The target is acyl carrier protein from Alphaproteobacteria: MAIADVNDILFKLSGIAAEHFGVAGLQLRESTTAADVPGWDSIAHIQLMLRVEEEFGIRFKTVEIGGVQNVGELARRVMDHLRQ

The starting antibody Fv, with its heavy (H:) and light (L:) chains each numbered sequentially: VH: QVQLVQSGAEVKKPGSSVKVSCKASGGTSGILMMSWVRQAPGQGLEWMGWIRAFVGNTNYAQKFQGRVIITADESSNTAYMELNSLKSEDTAVYYCAKPAYSSYDYGNLGGTRSRHIWGQGTMVTVSS VL: DIVLTQTPLSLPVSLGDQASISCRSSQSLVDDDGNTYLHWYLQKPGQSPKLLIYKVSNRLSGVPDRFSGSGSGTDFTLKISRVEAEDLGVYFCSQTIRPPILTFGAGTKLELK

Structure prediction before any mutation:
């Protein structure tokens, strides 16, 4: 089976985030933070994390939901959970 | 809204195989994961397995291990469940289901991690 | 694997009766977020299952208040205070503690005497 790399996950996250925040053509990078994306406040962040769980079929620990510094960290957390 | 549309009813002979399709439409993310559940006539719901289509890994219920193959095609947003070596007790309605994201739930986060979208079901009849 | 055991499997009632359905889990359904991931579905003939109650006791929007769920850890109960004709069908408990695994009890058929 192919193992997704960070760039593959970033591509899928960009699609999810574009729909979630209503930003057409949004392309996330590892360095992207919430401040870089219009509408990414604390409520929208929790909703995004829960949507990511449902889309990928994973479950974040409670401490992970509020603790991401940038999209690169989010993508690596997703990768870690997909490897279970 | 995401919708799951399954392939049509099938009649099969014992010892043969069936492959049921489940196409997702109306969403923007494509299929990233899918579960399969079946229900024999007059019986309960029985989980068969799941796929995480993005990475291609699967997990099958022990009862079906060795007989079920779950696959997905990202380009067509379609997941498949193939059941081999069919027996009369495999007569059932087969459902695909995936976790649901709903913006209605985020004003009330209590409903999160609890909801699924279900396909319409596919009747598979195994008879001589 | 988590096993959900429902009792009874068949529950004959008259309209207006109170109904009570039990579900027991082989393992705790409490997660590190403090939530308990036990849910109740109703399936009517020819339809896919529909969620009624999520996380033990929370009614989905549009579900009448005659439905109530209770329980903790491993033992759960769904009650219907006054059964109506639209309530007839098969009730399933379900759990989502370990996604993407989704398992169900065997079901309880609520039917007229």
């Amino acid at each position: 089976m192919a193992i997704a790399d960070v760039n593959d996950i970033l591509f899928k996250l960009s699609g999810i985030a574009a729909e979630h925040f209503g930003v057409a053509g949004l392309q996330l990078r590892e360095s992207t933070t919430a401040a870089d994306v219009p509408g990414w406040d604390s409520i929208a962040h929790i909703q995004l994390m829960l949507r990511v769980e449902e889309e990928f079929g994973i479950r974040f620990k409670t401490v992970e939901i509020g603790g991401v510094q940038n999209v690169g960290e989010l993508a690596r957390r997703v990768m870690d959970h997909l490897r279970q | 809204q995401v919708q799951l549309v399954q392939s049509g009813a099938e009649v099969k002979k014992p010892g043969s195989s069936v492959k049921v399709s489940c196409k997702a439409s109306g969403g923007t993310s494509g299929i990233l994961m899918m579960s399969w559940v079946r229900q024999a006539p007059g019986q309960g719901l029985e989980w068969m397995g799941w796929i995480r289509a993005f990475v291609g890994n699967t997990n099958y219920a022990q009862k079906f291990q060795g007989r079920v193959i779950i696959t997905a095609d990202e380009s067509s947003n379609t997941a498949y469940m193939e059941l081999n070596s069919l027996k009369s007790e495999d007569t059932a309605v087969y459902y695909c289901a995936k976790p649901a994201y709903s913006s209605y739930d985020y004003g009330n986060l209590g409903g999160t991690r609890s909801r699924h979208i279900w396909g319409q079901g596919t009747m598979v009849t195994v008879s001589s | 694997d988590i096993v959900l055991t429902q009792t009874p499997l068949s529950l004959p009632v008259s309209l207006g009766d109170q109904a009570s359905i039990s579900c027991r889990s082989s393992q705790s359904l409490v997660d590190d977020d403090g939530n308990t991931y036990l849910h109740w579905y109703l399936q009517k003939p020819g339809q896919s299952p529909k969620l009624l109650i999520y996380k033990v006791s929370n009614r989905l929007s549009g579900v009448p208040d005659r439905f109530s769920g209770s329980g903790s850890g491993t033992d759960f109960t769904l009650k219907i205070s006054r059964v109506e004709a639209e309530d007839l069908g098969v009730y399933f408990c379900s759990q989502t503690i370990r996604p993407p695994i989704l398992t169900f009890g065997a079901g309880t058929k609520l039917e007229l005497k």

Every structure and outcome here is computed by a prediction model, with no binding measured.

What does H:Tyr101Phe do? This CDR-H3 tyrosine rests against the target's Arg51, and its backbone hydrogen bonds to target Glu54.

Result: The substitution is predicted to be harmless but no improvement, so the starting sequence remains the working design. Phenylalanine touches both target residues, though without the backbone bond. The tyrosine hydroxyl appears dispensable.

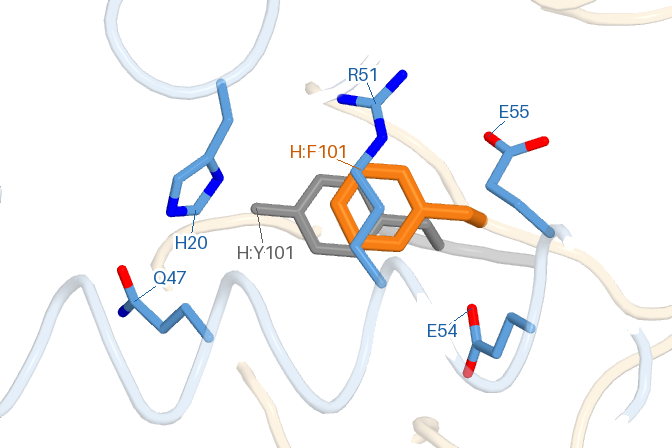
H:Tyr101Phe, with the old side chain in gray, the new one in orange, and target residues including Arg51 and Glu54 in blue. Each close-up shows one of several predicted models, with close polar atoms joined by dashes; a bond that most other predictions lack is treated as absent in the text.

How does H:Val55Leu fare? The valine, in CDR-H2, sits against Leu82 in the target's last helix.

Result: It is predicted to boost binding and joins the working design. Leucine reaches target Met79 and Arg83 as well as Leu82, while H:Arg113 gains a backbone hydrogen bond to target Glu54. The extra carbon probably lets it cover more of this largely nonpolar patch.

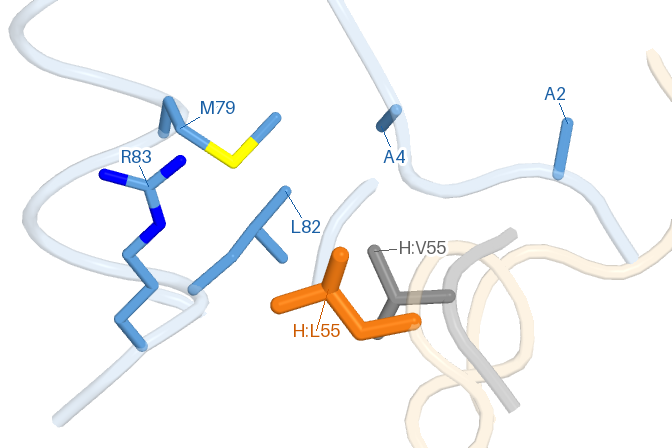
H:Val55Leu beside target Met79, Leu82 and Arg83.

What about H:Phe54Arg, next door? The phenylalanine lies among target Ala4, Asp8, Ile9, Lys12, Phe56, Met79 and Leu82.

Result: This design is predicted to diminish binding sharply and is dropped. The antibody can no longer be placed reliably on the target, so there are no new contacts to read. A likely cause is that arginine brings a charge into a mostly hydrophobic pocket, beside the target's already positive Lys12.

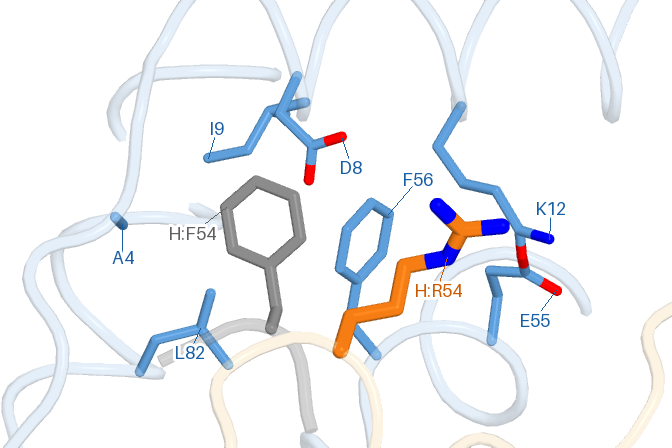
H:Phe54Arg among target Asp8, Ile9, Lys12, Phe56 and Leu82.

What happens when H:Tyr101Ser and H:Thr112Ser are made together? Both are in CDR-H3, where the tyrosine meets target Arg51 and Glu54 and the threonine leans on target Leu50.

Result: The pair is predicted to be helpful, and both serines are carried forward. H:Ser101 keeps the backbone bond to target Glu54 but gives up Arg51, H:Ser112 only grazes target Leu50, and H:Arg113 loses its backbone bond to target Glu54. These thinner contacts do not explain the gain, and neither serine can be credited alone.

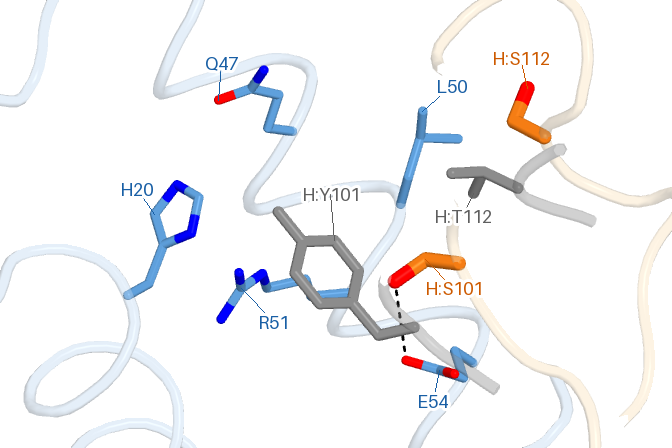
H:Tyr101Ser and H:Thr112Ser near target Leu50, Arg51 and Glu54.

What is the effect of H:Ser29Tyr? This small CDR-H1 residue just brushes target Ile16 and Glu55.

Result: The substitution is predicted to be harmful, so serine stays. The tyrosine lies against target Gly15, Ile16, Glu19 and Glu55 and hydrogen bonds to Glu19, Arg51 and Glu55. Across the interface, target Arg59 gains a salt bridge with L:Asp33 and loses its bond to the backbone of L:Thr96. Nothing here clearly accounts for the decline, a reminder that added contacts need not improve a design.

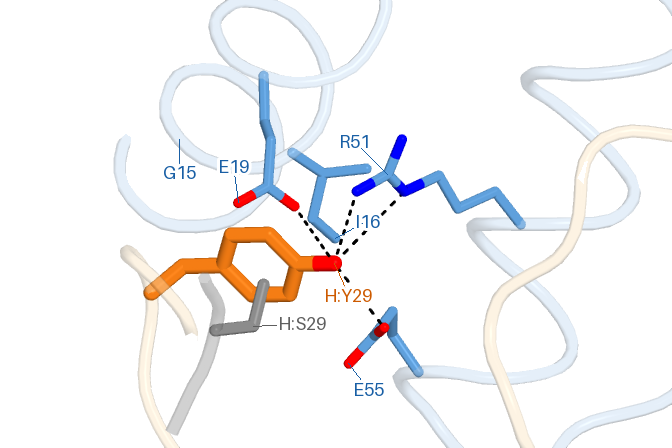
H:Ser29Tyr with target Gly15, Ile16, Glu19, Arg51 and Glu55.

And H:Gly27Arg, in the same loop? The glycine has no consistent contact with the target.

Result: Predicted binding is greatly diminished, and the working design is unchanged. The arginine forms a salt bridge with target Glu19 but also comes near the positive Arg51. Meanwhile H:Thr28 loses its hydrogen bond to target Glu19, H:Leu32 leaves target Phe56, and H:Arg52 lets go of the backbone of target His81. Repulsion and these losses may outweigh the new bridge in this version of the loop.

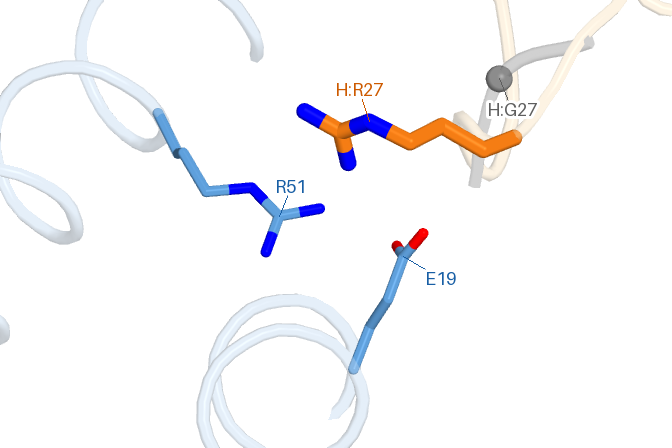
H:Gly27Arg near target Glu19 and Arg51, with the old binder laid onto the new pose.

How does a design with H:Arg113Asn and L:Asp33Tyr compare? The CDR-H3 arginine forms a salt bridge with target Glu53, bonds to the backbone of Phe60, and lies against Leu50 and the like-charged Arg59. The CDR-L1 aspartate only skims target Arg59 and Thr62.

Result: The pair is predicted to be very harmful and is discarded. H:Asn113 bonds only to the backbone of target Ile58, while L:Tyr33 meets target Lys61 and Thr62. H:Ser112 picks up target Glu53 and Glu54, but H:Met33 loses target Phe56 and Gly57. Giving up arginine's reach and salt bridge is a plausible cause, though the tyrosine may share the blame.

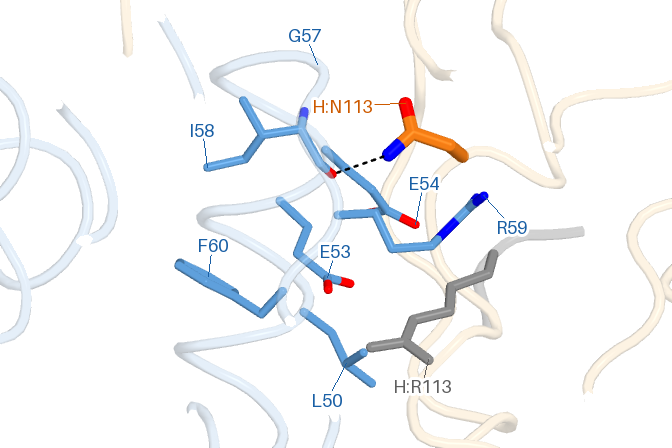
H:Arg113Asn with target Leu50, Glu53, Ile58, Arg59 and Phe60.

What comes of H:Gly111Leu? This CDR-H3 glycine makes no lasting contact with the target.

Result: Leucine is predicted to boost binding and enters the working design. It makes no lasting contact either, so the interface offers no explanation. Replacing a flexible glycine might restrict the loop to a useful shape, but that is conjecture.

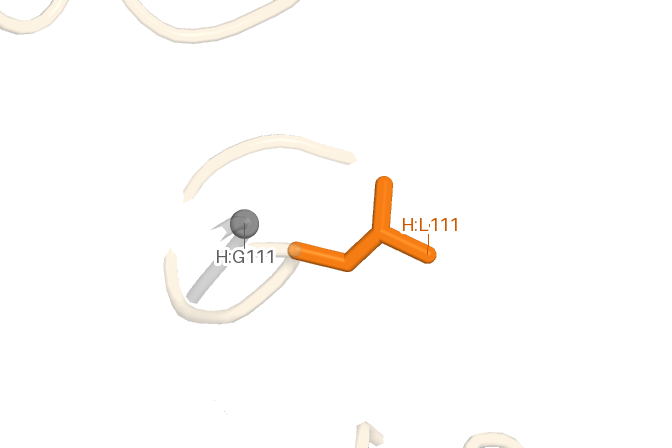
H:Gly111Leu, with no target residue close enough to be drawn.

What does L:Tyr37His change? The CDR-L1 tyrosine makes only glancing contact with target Arg59.

Result: This substitution is predicted to diminish binding severely, and tyrosine is retained. Histidine presses against target Arg59 and hydrogen bonds to it. The heavy chain's contacts also shift: H:Leu109 gains target Leu50 and Ile65, H:Met33 loses target Phe56 and Gly57, and H:Arg52 trades the backbone of target His81 for that of Phe56. The local bond may come at the price of a poorer overall fit.

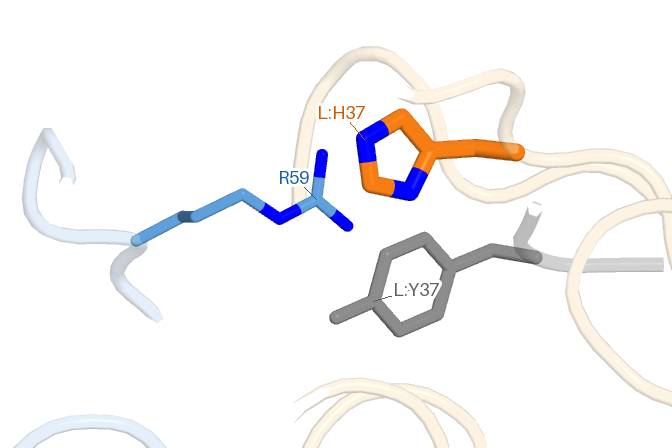
L:Tyr37His beside target Arg59.

What if H:Gly27Arg and H:Ser29Tyr are combined with L:Arg98Glu? The serine lightly touches target Lys12, Ile16 and Glu55, while neither the glycine nor the CDR-L3 arginine has a regular partner on the target.

Result: The trio is predicted to be helpful and becomes part of the working design. H:Arg27 forms its salt bridge with target Glu19, now without crowding Arg51. H:Tyr29 covers target Gly15, Ile16, Glu19 and Glu55 and hydrogen bonds to Glu19 and Arg51. Around them, H:Ile31 takes over target Lys12 and Glu55 from H:Leu32, the H:Gly30 backbone bonds to target Lys12, and H:Thr28 releases target Glu19.

Two substitutions that were each predicted to be harmful may thus support a new loop arrangement together. However, L:Glu98 could also contribute, even though it stays clear of the target.

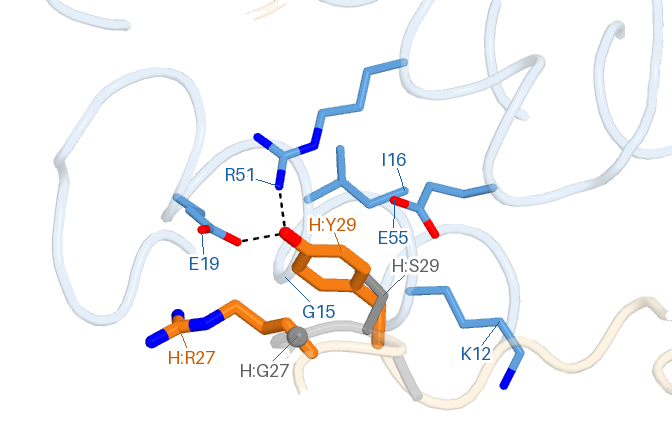
H:Ser29Tyr and H:Gly27Arg with target Lys12, Ile16, Glu19, Arg51 and Glu55.

Where do H:Gly30Trp and H:Arg52Asp lead? The glycine's backbone bonds to target Lys12. The CDR-H2 arginine bonds to the backbones of target Gly57 and His81 and rests on Leu82.

Result: They are predicted to be very harmful, leave no trustworthy model of the complex, and are not kept. Tryptophan may be too bulky for the glycine's place, and aspartate cannot donate hydrogen bonds to backbone carbonyls as arginine does. Either could be responsible.

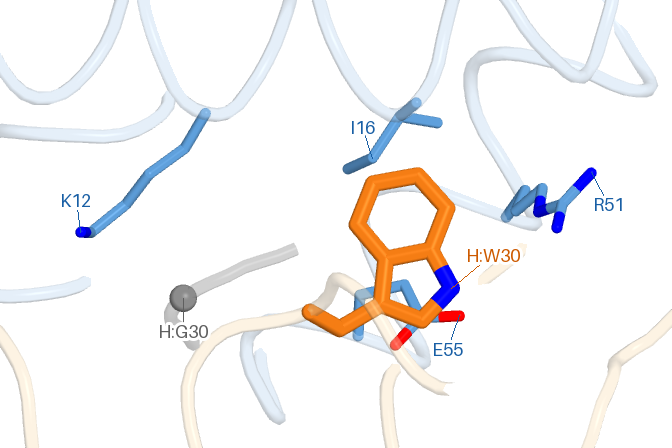
H:Gly30Trp laid onto the earlier design's pose, near target Lys12, Ile16, Arg51 and Glu55.

What follows from two reversions, H:Tyr29Ser and H:Ser112Thr? The tyrosine spans target Gly15, Ile16, Glu19, Arg51 and Glu55, and the serine now sits against target Leu50.

Result: This design is predicted to diminish binding and is set aside. H:Thr112 still meets target Leu50, but H:Ser29 scarcely reaches target Ile16 and Glu55. H:Leu32 reclaims target Lys12 and Glu55 from H:Ile31, and the H:Gly30 bond disappears. The contacts point toward position 29, although this pair alone cannot settle it.

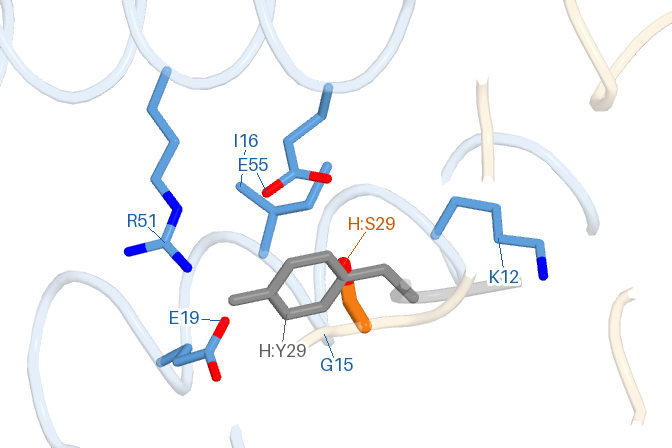
H:Tyr29Ser with target Lys12, Ile16, Glu19 and Glu55.

How do H:Phe54Asp, H:Ser112Arg and L:Asp32Leu perform as a set? The phenylalanine is surrounded by target Asp5, Asp8, Ile9, Lys12, Met79 and Leu82. The serine touches target Leu50, and the CDR-L1 aspartate hydrogen bonds to both the side chain and backbone of target Thr62.

Result: Binding is predicted to diminish steeply, with no dependable placement of the antibody, so none is adopted. Aspartate in a greasy pocket edged by acidic residues is a natural suspect. Yet leucine also cannot make the side-chain bonds to target Thr62, and arginine adds bulk near target Leu50.

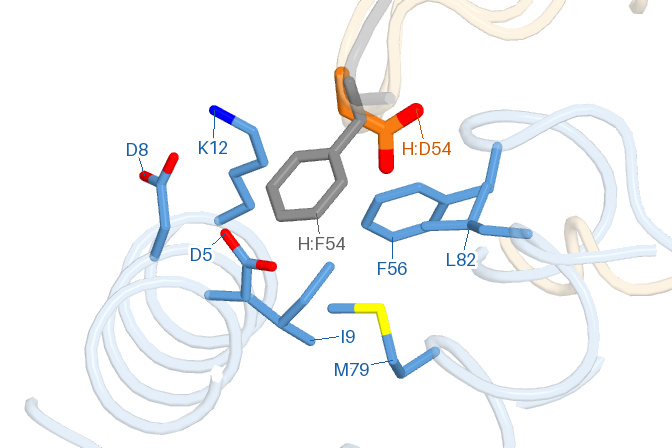
H:Phe54Asp laid onto the earlier design's pose, among target Asp5, Asp8, Ile9, Met79 and Leu82.

What about H:Arg27Trp, H:Leu109Phe and H:Ser112Gln? The arginine pairs with target Glu19, while in CDR-H3 the leucine contacts target Gln47 and the serine target Leu50.

Result: The combination is predicted to be strongly harmful, and the working design stands. H:Trp27 has no salt bridge and merely brushes target Glu55. H:Phe109 touches target Gln47 and Leu50, and H:Gln112 keeps target Leu50. Elsewhere, H:Ile31, H:Arg52 and H:Tyr104 lose target Glu55, His81 and Arg51, respectively. The missing charge pair may matter, but its effect is not separated from the larger CDR-H3 side chains.

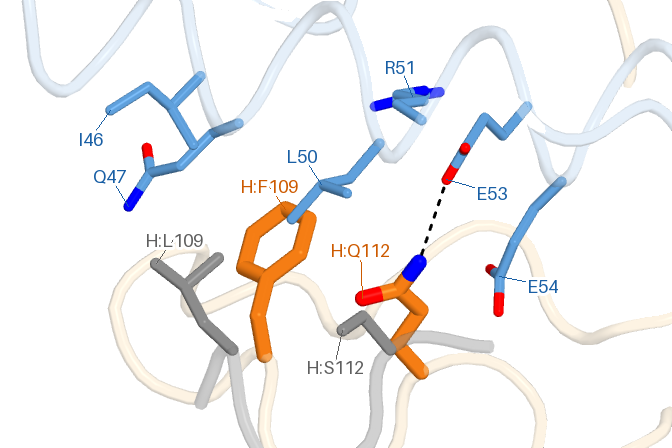
H:Leu109Phe and H:Ser112Gln near target Gln47, Leu50 and Arg51.

What does H:Tyr29Ser do by itself? The tyrosine's ring lies over target Gly15, Ile16, Glu19 and Glu55, with hydrogen bonds to Glu19 and Arg51.

Result: The reversion is predicted to be harmful, so tyrosine remains. Serine again only grazes target Ile16 and Glu55, H:Gly30 loses its bond to target Lys12, and some CDR-H2 contacts shift. This isolates the tyrosine's value in the present design. Since adding it to an earlier design had the opposite effect, its benefit seems to depend on the accompanying substitutions.

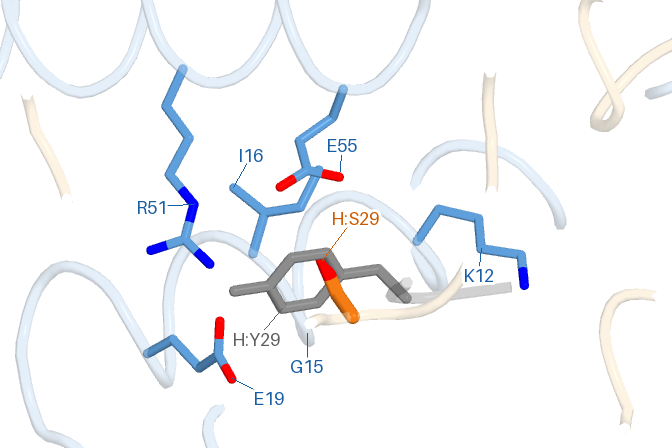
H:Tyr29Ser beside target Gly15, Ile16, Glu19, Arg51 and Glu55.

How does the interface respond to L:Pro99Asn? This CDR-L3 proline rests against target Arg59.

Result: The substitution is predicted to be harmless, with no real gain, and proline stays. Asparagine makes fainter contact with target Arg59, while H:Arg113 adds packing against target Glu53 and H:Tyr104 loses target Arg51. The proline's contact is probably a minor one.

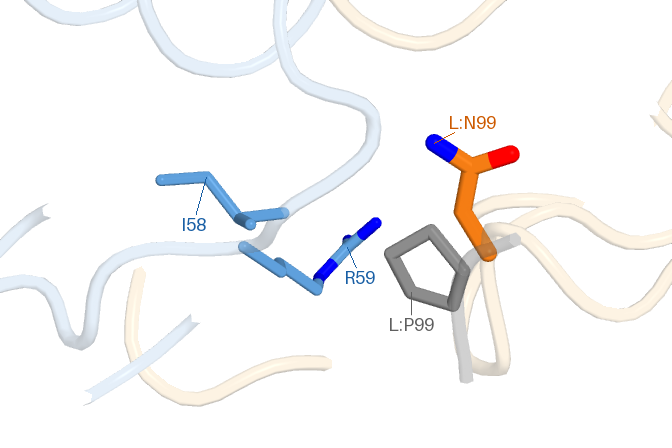
L:Pro99Asn next to target Ile58 and Arg59.

What happens with H:Arg52Asn, H:Phe54Val and H:Ser101Tyr? The arginine holds the backbones of target Gly57 and His81 and touches Leu82. The phenylalanine fills the pocket around target Ile9 and Met79, and the serine now just reaches target Glu54.

Result: Together they are predicted to diminish binding and are left out. H:Asn52 loses both hydrogen bonds and only skims target Leu82. H:Val54 touches target Lys12, Phe56 and Leu82 but misses Ile9 and Met79, and H:Tyr101 returns to target Arg51. The shorter CDR-H2 side chains probably lack the reach, though the three effects cannot be told apart.

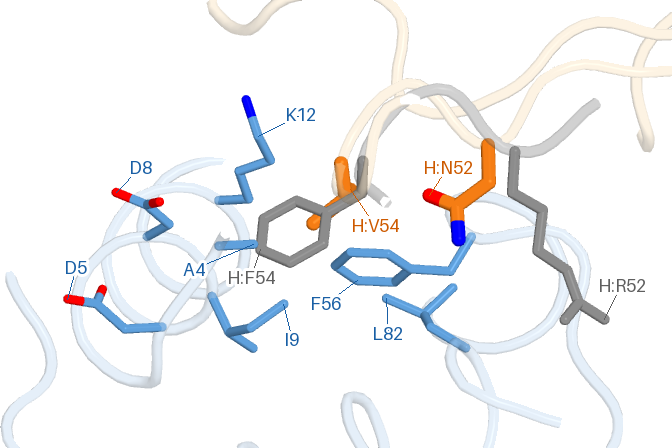
H:Phe54Val and H:Arg52Asn with target Ile9, Lys12, Phe56 and Leu82.

The best design overall carries H:Gly27Arg, H:Ser29Tyr, H:Val55Leu, H:Tyr101Ser, H:Gly111Leu, H:Thr112Ser and L:Arg98Glu. It is predicted to bind far better than the starting antibody, and its interface is modelled with confidence.

Its sequence: VH: QVQLVQSGAEVKKPGSSVKVSCKASGRTYGILMMSWVRQAPGQGLEWMGWIRAFLGNTNYAQKFQGRVIITADESSNTAYMELNSLKSEDTAVYYCAKPASSSYDYGNLGLSRSRHIWGQGTMVTVSS VL: DIVLTQTPLSLPVSLGDQASISCRSSQSLVDDDGNTYLHWYLQKPGQSPKLLIYKVSNRLSGVPDRFSGSGSGTDFTLKISRVEAEDLGVYFCSQTIEPPILTFGAGTKLELK

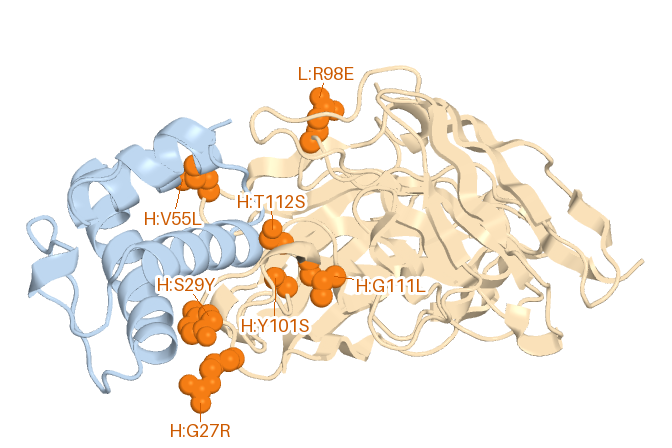
The final complex, with the target in pale blue, the binder in pale orange, and side chains that differ from the start as orange spheres.

Against this target, the predictions favor a hydrophobic anchor in CDR-H2: an aromatic ring at H:54 in the pocket around target Ile9, Met79 and Leu82, with leucine beside it at H:55. They also favor long, positive side chains at H:52, to reach the backbone of target Gly57 and His81, and at H:113, to pair with target Glu53, although both arginines were replaced only alongside other residues.

In CDR-H1, arginine at H:27 and tyrosine at H:29 converge on target Glu19. They are favored as a package with L:Glu98, and neither is predicted to help when introduced alone. CDR-H3 does best with serines at H:101 and H:112, taken as a pair, and leucine at H:111, for reasons the contacts leave open. On the light chain, the best design keeps L:Asp31 facing target Arg59, L:Asp32 bonded to target Thr62, and tyrosine rather than histidine at L:37.

The predictions argue against a charge at H:54, and against combining bulk at H:30 with an acid at H:52. They also warn against trading established contacts for a new local one, since several of the steepest declines coincide with H:Arg52 losing target His81 or H:Met33 losing target Phe56 and Gly57.